# Shaping a minibinder against a Streptomyces STAS domain protein

An arginine stands on one helix of this target, a STAS domain-containing protein from Streptomyces, placing a positive charge close to a valine, a leucine and a phenylalanine. Nearby loops add a mixture of acidic and hydrophobic side chains. A 94-residue minibinder addresses this surface mainly through its first and fourth helices. All structures here are models, and every effect on binding is a prediction drawn from them rather than a measurement.

Target sequence: MSTSRGPAPVAEGDHSFFAYDDDTEWADVVLRSVHAGLGSGRRVLCDVDAKPTGVVLDVLRSGGIDVTAAQEGGRLRVATSGGFFRRHLPFDPDRVIPLVRAACAEAIADGFAGLTVLEDKSWCARGVPGAERLLEYELRLDREVYADLPVTGLCMFDRRVVPARLAGLLSGAHHSAVSATAEPEPRPFTVSALRDGAGVRLSGSADLDSRSDLAAALAAITGIPGPTVQLDLTHATFIDAEAVAALVEATHRLRRQGRRLMLHNPPYSLRRVAQLFPDECGALEVPV

Starting binder: MYTFEDILESLKKFRKLLEKSAEKRFDEESKEKLKKVLDKLKEYVEKHKRINKEDFIELLEESGLEEKNKEFVKEIMELSYKNYFEKEEEEEEE

Modelled complex:
């Protein structure tokens, strides 16, 4: 006989994306994720956005979790409205990432195997100050948290309030997505974190259709720490002339901070624009 | 989805880029022929509220520009607004 819960929706150590459009799917994924985190000996933090904490506790209780014992034992903590990591505004990845790291260290010091974080980030659609830095935050988490700490993360977004374009862009910034009954909008342009350097990979076409997505990605890039930010263009199939200009502006922005933007494997379209406009594109840096 | 205002802004940027590129590469006669093509394109867009790749290429072929210069203009078109023209063709599928 199989178990009634089924397999965990999130692999241990993953930075996972989950977009939901009904509360039944939300409840199922939350229950299975909490059950898996507790079963693996991790401390579970569950931050619901606009829902009362009692709602998630009832879901867990109905799924057979002894929530009173789990909370009293420090195995389960539930909050709302950013109570674990977003108590102060504006939202600031430079402040929040150390808090996430500290929460994992605390869990280990208390005898847990690590941390499982379920966080509803639908607040990004409500005009929260600093919300424009959410993409930067998600991209930075891979290197600054998941790469060297036992953290499992599920980032949840209510598709009924989060714009489909934003959800789609954020989905690409995660290791995996939980199987959803409805997919985010198609993603002809994506940004993802690099595993072997401080930077990101741009995939697809940077053109008129993706103008705002590129702008968001380049803004996020300026927040990635380190003297040099790596931009991997291996999977960038086309970068139009206006997008090249945006890359030049991003290069200058980083240089004003004493930092460099390094472009790896630029597509023909970028190289040709640089040939046609050498004075305007001279700031661009491509490794030898 | 493009609005008419998006199309007009795109046309201004395309014209600016193309004229800048031609300044160092075209003689004065060729620059004047290019200006005439771009004026006709503007009239086309104002009348039809869209940019049609095939009609722009036809205007260019009728311009009197040397083949080398026509190919250069086509290249700038591809580097600037490739998906804009391609998207319009997809929407007119037969």
């Amino acid at each position: 006989m199989s178990t009634s819960r089924g397999p965990a929706p999130v692999a241990e150590g993953d930075h996972s994306f989950f977009a939901y459009d009904d509360d039944t799917e939300w409840a199922d994924v939350v229950l299975r994720s909490v059950h898996a985190g507790l079963g693996s000996g991790r401390r579970v933090l569950c931050d619901v956005d606009a829902k009362p904490t009692g709602v998630v506790l009832d879901v867990l209780r109905s799924g057979g979790i002894d929530v009173t014992a789990a909370q009293e034992g420090g195995r389960l903590r539930v909050a709302t409205s950013g109570g674990f990591f977003r108590r102060h505004l504006p939202f600031d990845p430079d402040r929040v990432i150390p808090l996430v790291r500290a929460a994992c260290a605390e869990a280990i010091a208390d005898g847990f195997a690590g941390l499982t974080v379920l966080e509803d980030k639908s607040w990004c659609a409500r005009g929260v100050p600093g919300a424009e830095r959410l993409l930067e935050y998600e991209l930075r988490l891979d290197r600054e948290v998941y790469a060297d700490l036992p953290v499992t993360g599920l980032c949840m977004f209510d598709r009924r309030v989060v714009p489909a374009r934003l959800a789609g862009l954020l989905s690409g910034a995660h290791h995996s997505a939980v199987s959803a009954t409805a997919e985010p909008e198609p993603r002809p342009f994506t940004v993802s974190a690099l595993r072997d350097g401080a930077g990101v990979r741009l995939s697809g076409s940077a053109d008129l259709d993706s103008r705002s997505d590129l702008a968001a990605a380049l803004a996020a890039i300026t927040g990635i720490p380190g003297p040099t930010v790596q931009l991997d263009l291996t999977h960038a199939t086309f970068i139009d002339a206006e997008a090249v200009a945006a890359l030049v502006e991003a290069t200058h922005r980083l240089r004003r901070q004493g930092r460099r933007l390094m472009l790896h494997n630029p597509p023909y379209s970028l190289r040709r624009v640089a040939q046609l406009f050498p004075d305007e594109c001279g700031a661009l840096e491509v490794p030898v | 989805m493009y609005t008419f205002e998006d199309i007009l802004e795109s046309l201004k940027k395309f014209r600016k880029l193309l004229e800048k590129s031609a300044e160092k590469r075209f003689d004065e006669e060729s620059k004047e022929k290019l200006k005439k093509v771009l004026d006709k394109l503007k009239e086309y867009v104002e009348k039809h509220k869209r940019i049609n790749k095939e009609d722009f290429i036809e205007l260019l072929e009728e311009s009197g520009l040397e083949e080398k210069n026509k190919e250069f203009v086509k290249e700038i078109m591809e580097l600037s607004y490739k998906n804009y023209f391609e998207k319009e063709e997809e929407e007119e599928e037969e």

Residues numbered up to 94 belong to the binder, and all higher numbers to the target. Each candidate is made from, and compared with, the best design so far, called the working design.

## The two contacting helices

The first candidate has glycine in place of Ser21, which rests against the target's Phe277, and proline in place of Asn83, which lies on Asp207 and hydrogen-bonds to Asp209. Predicted affinity rises sharply, and both edits enter the working design. Gly21 only grazes Phe277, Pro83 sits against Asp207 and Leu208, and the binder's Glu75 now reaches Leu276. The proline ring may fit the target loop well enough to offset the lost hydrogen bond, although neither edit can be credited alone.

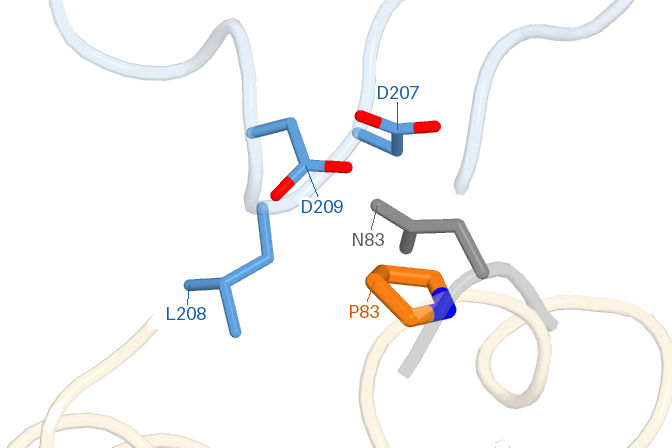
Proline in place of Asn83 beside Asp207, Leu208 and Asp209, with the old side chain in gray, the new one in orange and the target's residues in blue. Only one of the repeated predictions is pictured each time, with dashes for its possible hydrogen bonds; a bond that most other predictions lack is treated as absent in the text.

The next puts tyrosine in place of Lys13 and lysine in place of Glu75. The original residues form salt bridges with the target's Glu242 and Arg272, respectively. This candidate is expected to be a much weaker binder, and its placement on the target is uncertain. Removing both charge pairs, while setting a positive charge beside Arg272, is a plausible cause.

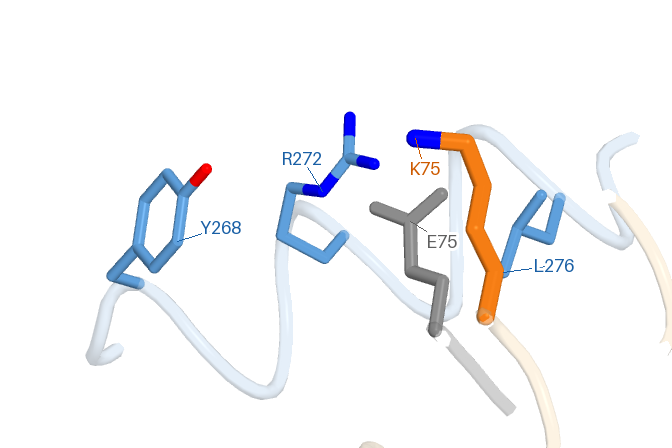
Lysine in place of Glu75, with the target's Tyr268, Arg272 and Leu276.

Leu17 and Ile76, one from each helix, both lean on the target's Phe277. Valine in place of Leu17, together with proline in place of Ile76, is strongly disfavored by the calculation. No reliable bound arrangement emerges. Valine has less reach than leucine, and a proline here could disrupt helix 4, so either might loosen the hold on the aromatic ring.

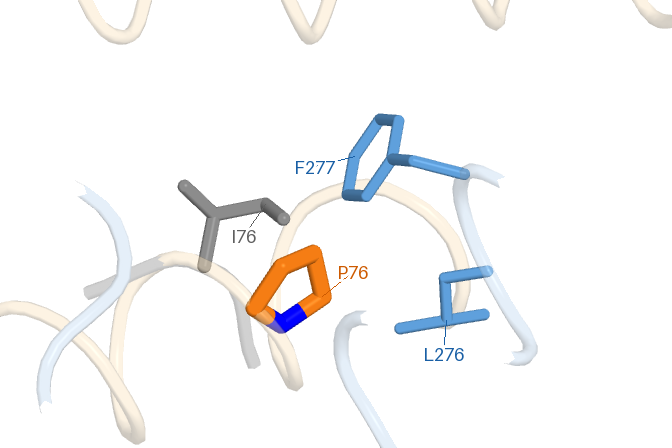
Proline in place of Ile76, near the target's Leu276 and Phe277.

## The face around Arg272

Tryptophan in place of Glu75 changes only the side chain that pairs with Arg272 and lies against it and Leu276. The edit is predicted to be very harmful, and the model cannot settle how the binder docks. The indole offers no negative charge and may be too bulky for the space.

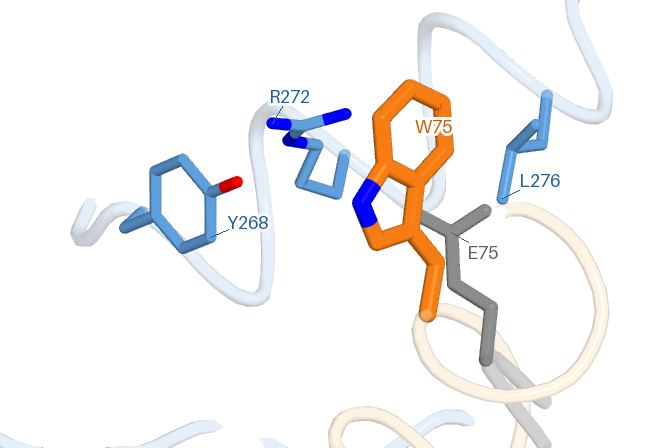
Tryptophan in place of Glu75, shown with the target's Tyr268, Arg272 and Leu276.

A turn further along, Leu79 nestles against the target's Ser269, Arg272 and Val273, while its backbone hydrogen-bonds to that of Ala241. With arginine in place of Leu79, predicted affinity falls steeply. The backbone bond and the contacts with Arg272 and Val273 survive, but Ser269 is lost, and Glu75 no longer lies against Arg272 or Leu276. A positive charge probably suits this partly hydrophobic spot poorly, especially beside another arginine.

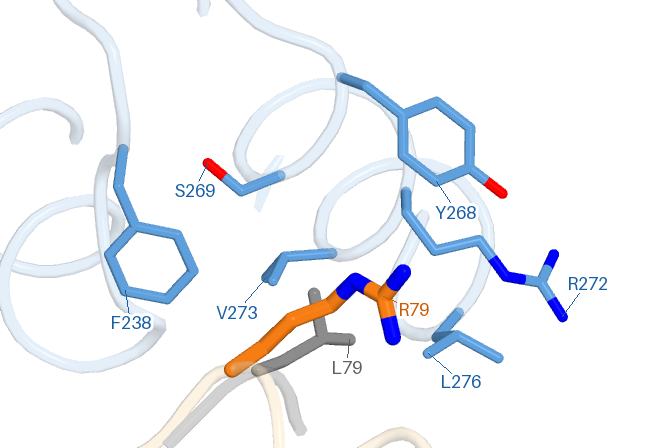
Arginine in place of Leu79 among the target's Phe238, Ser269, Arg272 and Val273.

Another candidate has tyrosine in place of Leu79, plus valine in place of Phe72, which touches the target's Leu276. It is expected to be a weaker binder. Tyr79 keeps the leucine's contacts and adds Phe238 and Leu276, but Val72 makes no lasting contact, and the binder's Tyr2 leaves Asp209. The cost could come from the smaller side chain at 72 or from crowding at 79.

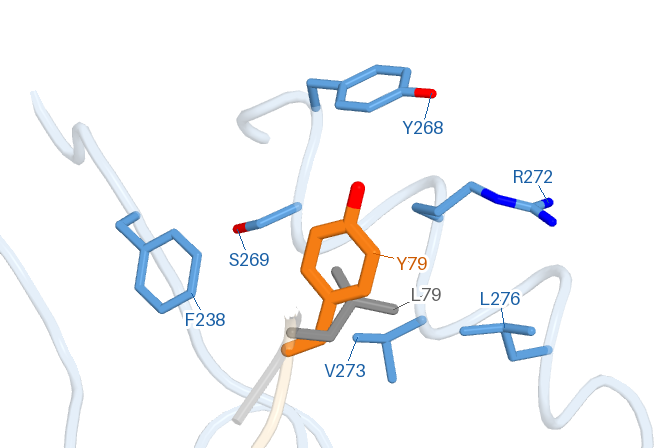
Tyrosine in place of Leu79, with the target's Phe238, Arg272, Val273 and Leu276.

The binder's Arg25 hydrogen-bonds to the backbone of Leu276. Histidine in place of Arg25 is combined with aspartate in place of Glu75, the partner of Arg272, and the calculation disfavors the pair heavily. His25 scarcely reaches Leu276, while Asp75 keeps the salt bridge without lying against Arg272 or Leu276. Both side chains are shorter, which suggests that reach matters at one or both positions.

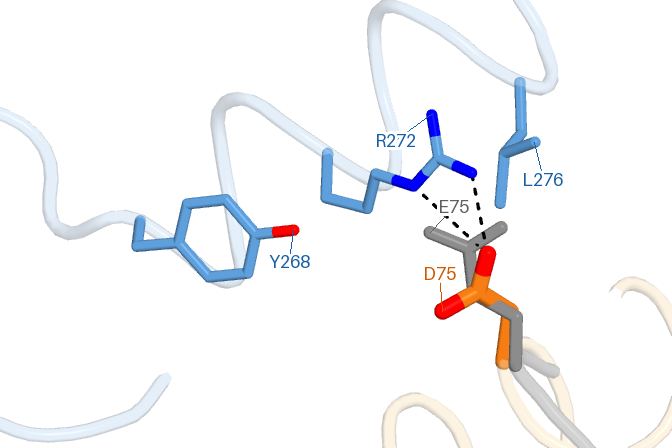
Aspartate in place of Glu75, beside the target's Arg272 and Leu276.

At the same positions, isoleucine in place of Arg25 and tyrosine in place of Glu75 replace the partners of the Leu276 backbone and Arg272. Predicted affinity again falls a long way, and the binding geometry is left unresolved. Isoleucine's side chain cannot donate a hydrogen bond and tyrosine cannot supply the salt bridge, so both losses may contribute.

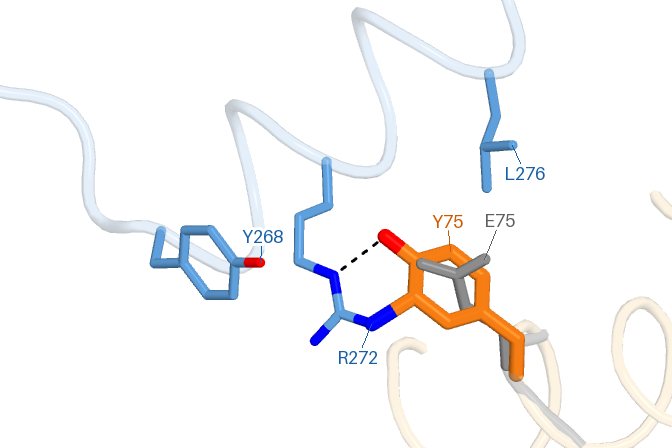
Tyrosine in place of Glu75, with the target's Tyr268, Arg272 and Leu276.

Glutamine in place of Glu75 keeps the size of the residue facing Arg272 and Leu276 but makes it neutral. This edit is predicted to be harmful. Gln75 hydrogen-bonds to Arg272, yet the salt bridge and the close packing are gone. A neutral hydrogen bond appears to be an incomplete substitute for the charge pair.

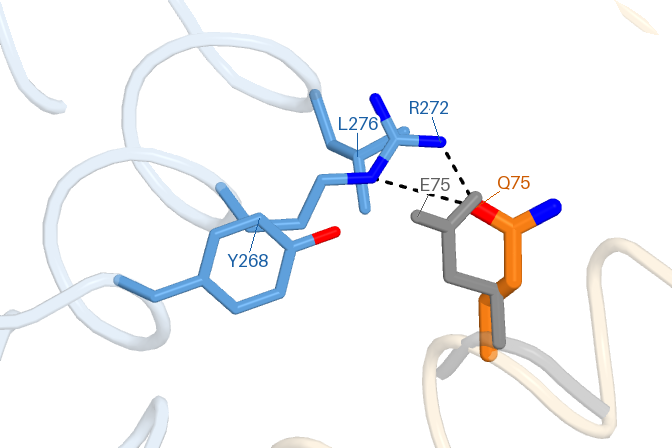
Glutamine in place of Glu75, near the target's Arg272 and Leu276.

Methionine in place of Glu75 presents a flexible, nonpolar chain to the same two target residues. The result is expected to be a weaker binder. Met75 preserves the packing against both and loses only the salt bridge, which implies that the negative charge itself is valuable.

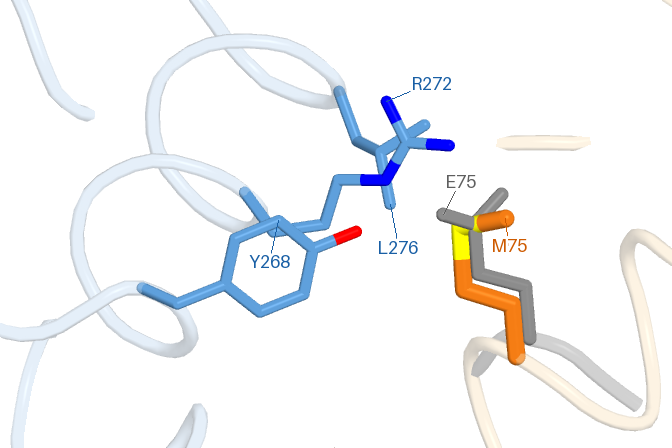
Methionine in place of Glu75, alongside the target's Arg272 and Leu276.

Glutamine in place of Glu75 then returns together with arginine in place of Leu79, altering two neighbors of Arg272 at once. The combination is strongly disfavored by the calculation and yields no trustworthy docked structure. Each edit lowers predicted affinity alone, and together they probably leave Arg272 facing a like charge with no acid to balance it.

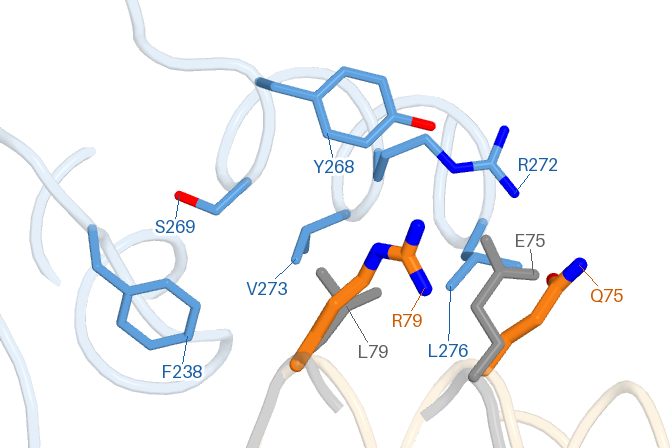
Glutamine in place of Glu75 and arginine in place of Leu79, with the target's Ser269, Arg272, Val273 and Leu276.

## Around Glu242 and the Asp209 loop

Ser80 makes only glancing contact with the target's Ala241. Glutamine in place of Ser80 is predicted to be helpful, and it joins the working design. Gln80 lies against Asp240 and hydrogen-bonds to the backbone of Ala241 and Glu242, so its extra length seems to bring a polar group within reach of the main chain. Elsewhere, Met1 gains backbone hydrogen bonds to Asp209 and Pro83 meets Phe238, while Glu75 gives up Leu276.

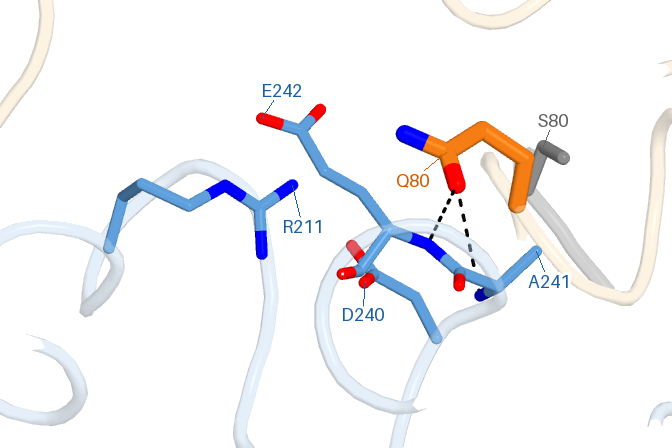
Glutamine in place of Ser80, with the target's Arg211, Asp240, Ala241 and Glu242.

On helix 1, Ser10 just brushes the target's Leu208 and Glu242. With valine in place of Ser10, predicted affinity falls markedly. Val10 only skims Leu208, and although Leu79 gains Tyr268, the backbone bonds from Leu79 to Ala241 and from Met1 to Asp209 disappear. The branched side chain may shift the binder's seating, though its own slight contacts do not explain so large an effect.

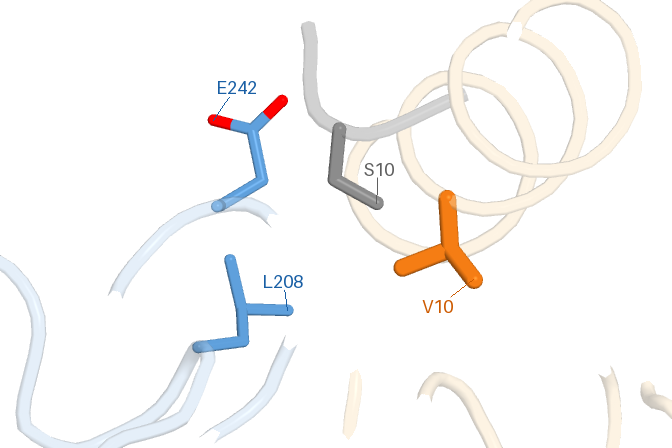
Valine in place of Ser10, near the target's Leu208 and Glu242.

Leucine in place of Met1 alters the terminal residue, whose backbone hydrogen-bonds to Asp209. The calculation disfavors the change. Leu1 loses those bonds and sits only loosely near Arg165 and Asp209. Since leucine has the same backbone, the side chain presumably helps to position the terminus.

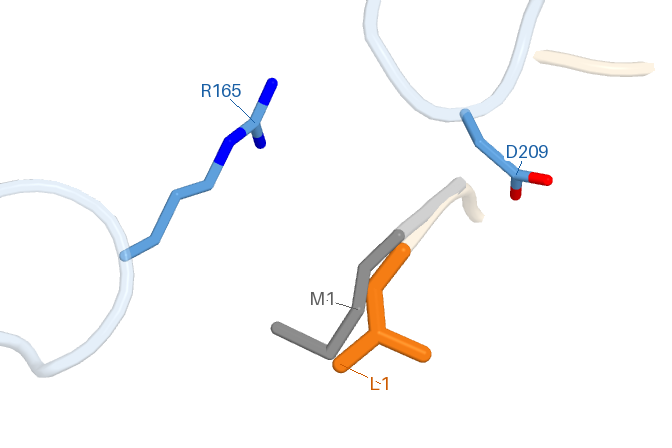
Leucine in place of Met1, with the target's Arg165 and Asp209.

One candidate combines lysine in place of Glu75, still paired with Arg272, and leucine in place of Pro83, which now rests on Asp207 and Phe238. It is expected to be a far weaker binder, with no dependable position on the target. Charge reversal beside Arg272 could be enough to account for this, so the leucine's own effect remains unknown.

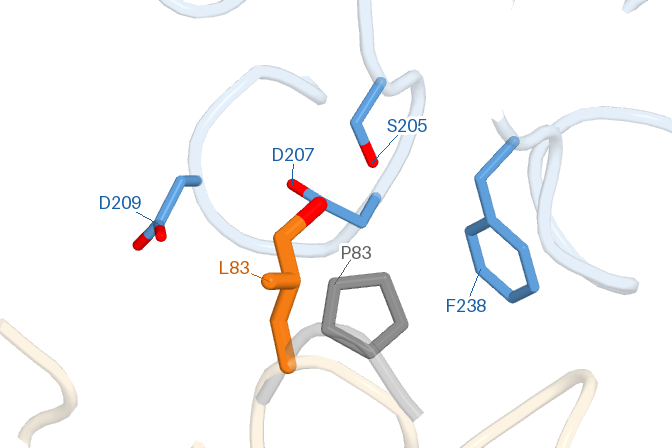
Leucine in place of Pro83, among the target's Ser205, Asp207, Asp209 and Phe238.

## What the target asks of a binder

The best design overall carries Gly21, Gln80 and Pro83. It is expected to be a much stronger binder than the starting sequence, and its interface is modeled with confidence.

Final binder: MYTFEDILESLKKFRKLLEKGAEKRFDEESKEKLKKVLDKLKEYVEKHKRINKEDFIELLEESGLEEKNKEFVKEIMELQYKPYFEKEEEEEEE

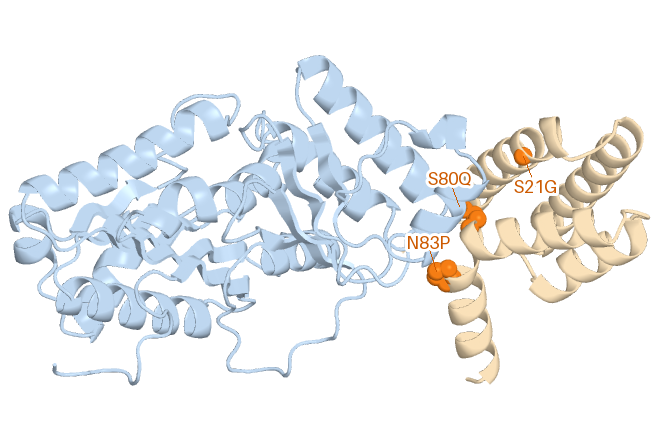
The final complex, with the target in pale blue, the binder in pale orange and the side chains that differ from the start as orange spheres.

The predictions favor glutamate at binder position 75, apparently for its charge toward Arg272, and leucine at 79, against Ser269 and Val273. They favor glutamine at 80, reaching the backbone of Ala241 and Glu242, along with serine at 10 and methionine at the terminus beside Asp209. Gly21 and Pro83 are supported as a pair.

Other modeled contacts are untested or changed only in combination. Leu17 and Ile76 cover Phe277, Tyr2 and Tyr84 cover Leu208, and Arg25 bonds to the backbone of Leu276. Lysines at 13, 20, 24 and 87 pair with the target's Glu242, Glu280, Asp279 and Asp209, respectively.

The calculations argue against neutral or bulky residues at 75, positive charge near Arg272, valine at 10 and leucine at 1. With less certainty, they also discourage proline at 76 and shorter side chains at 25.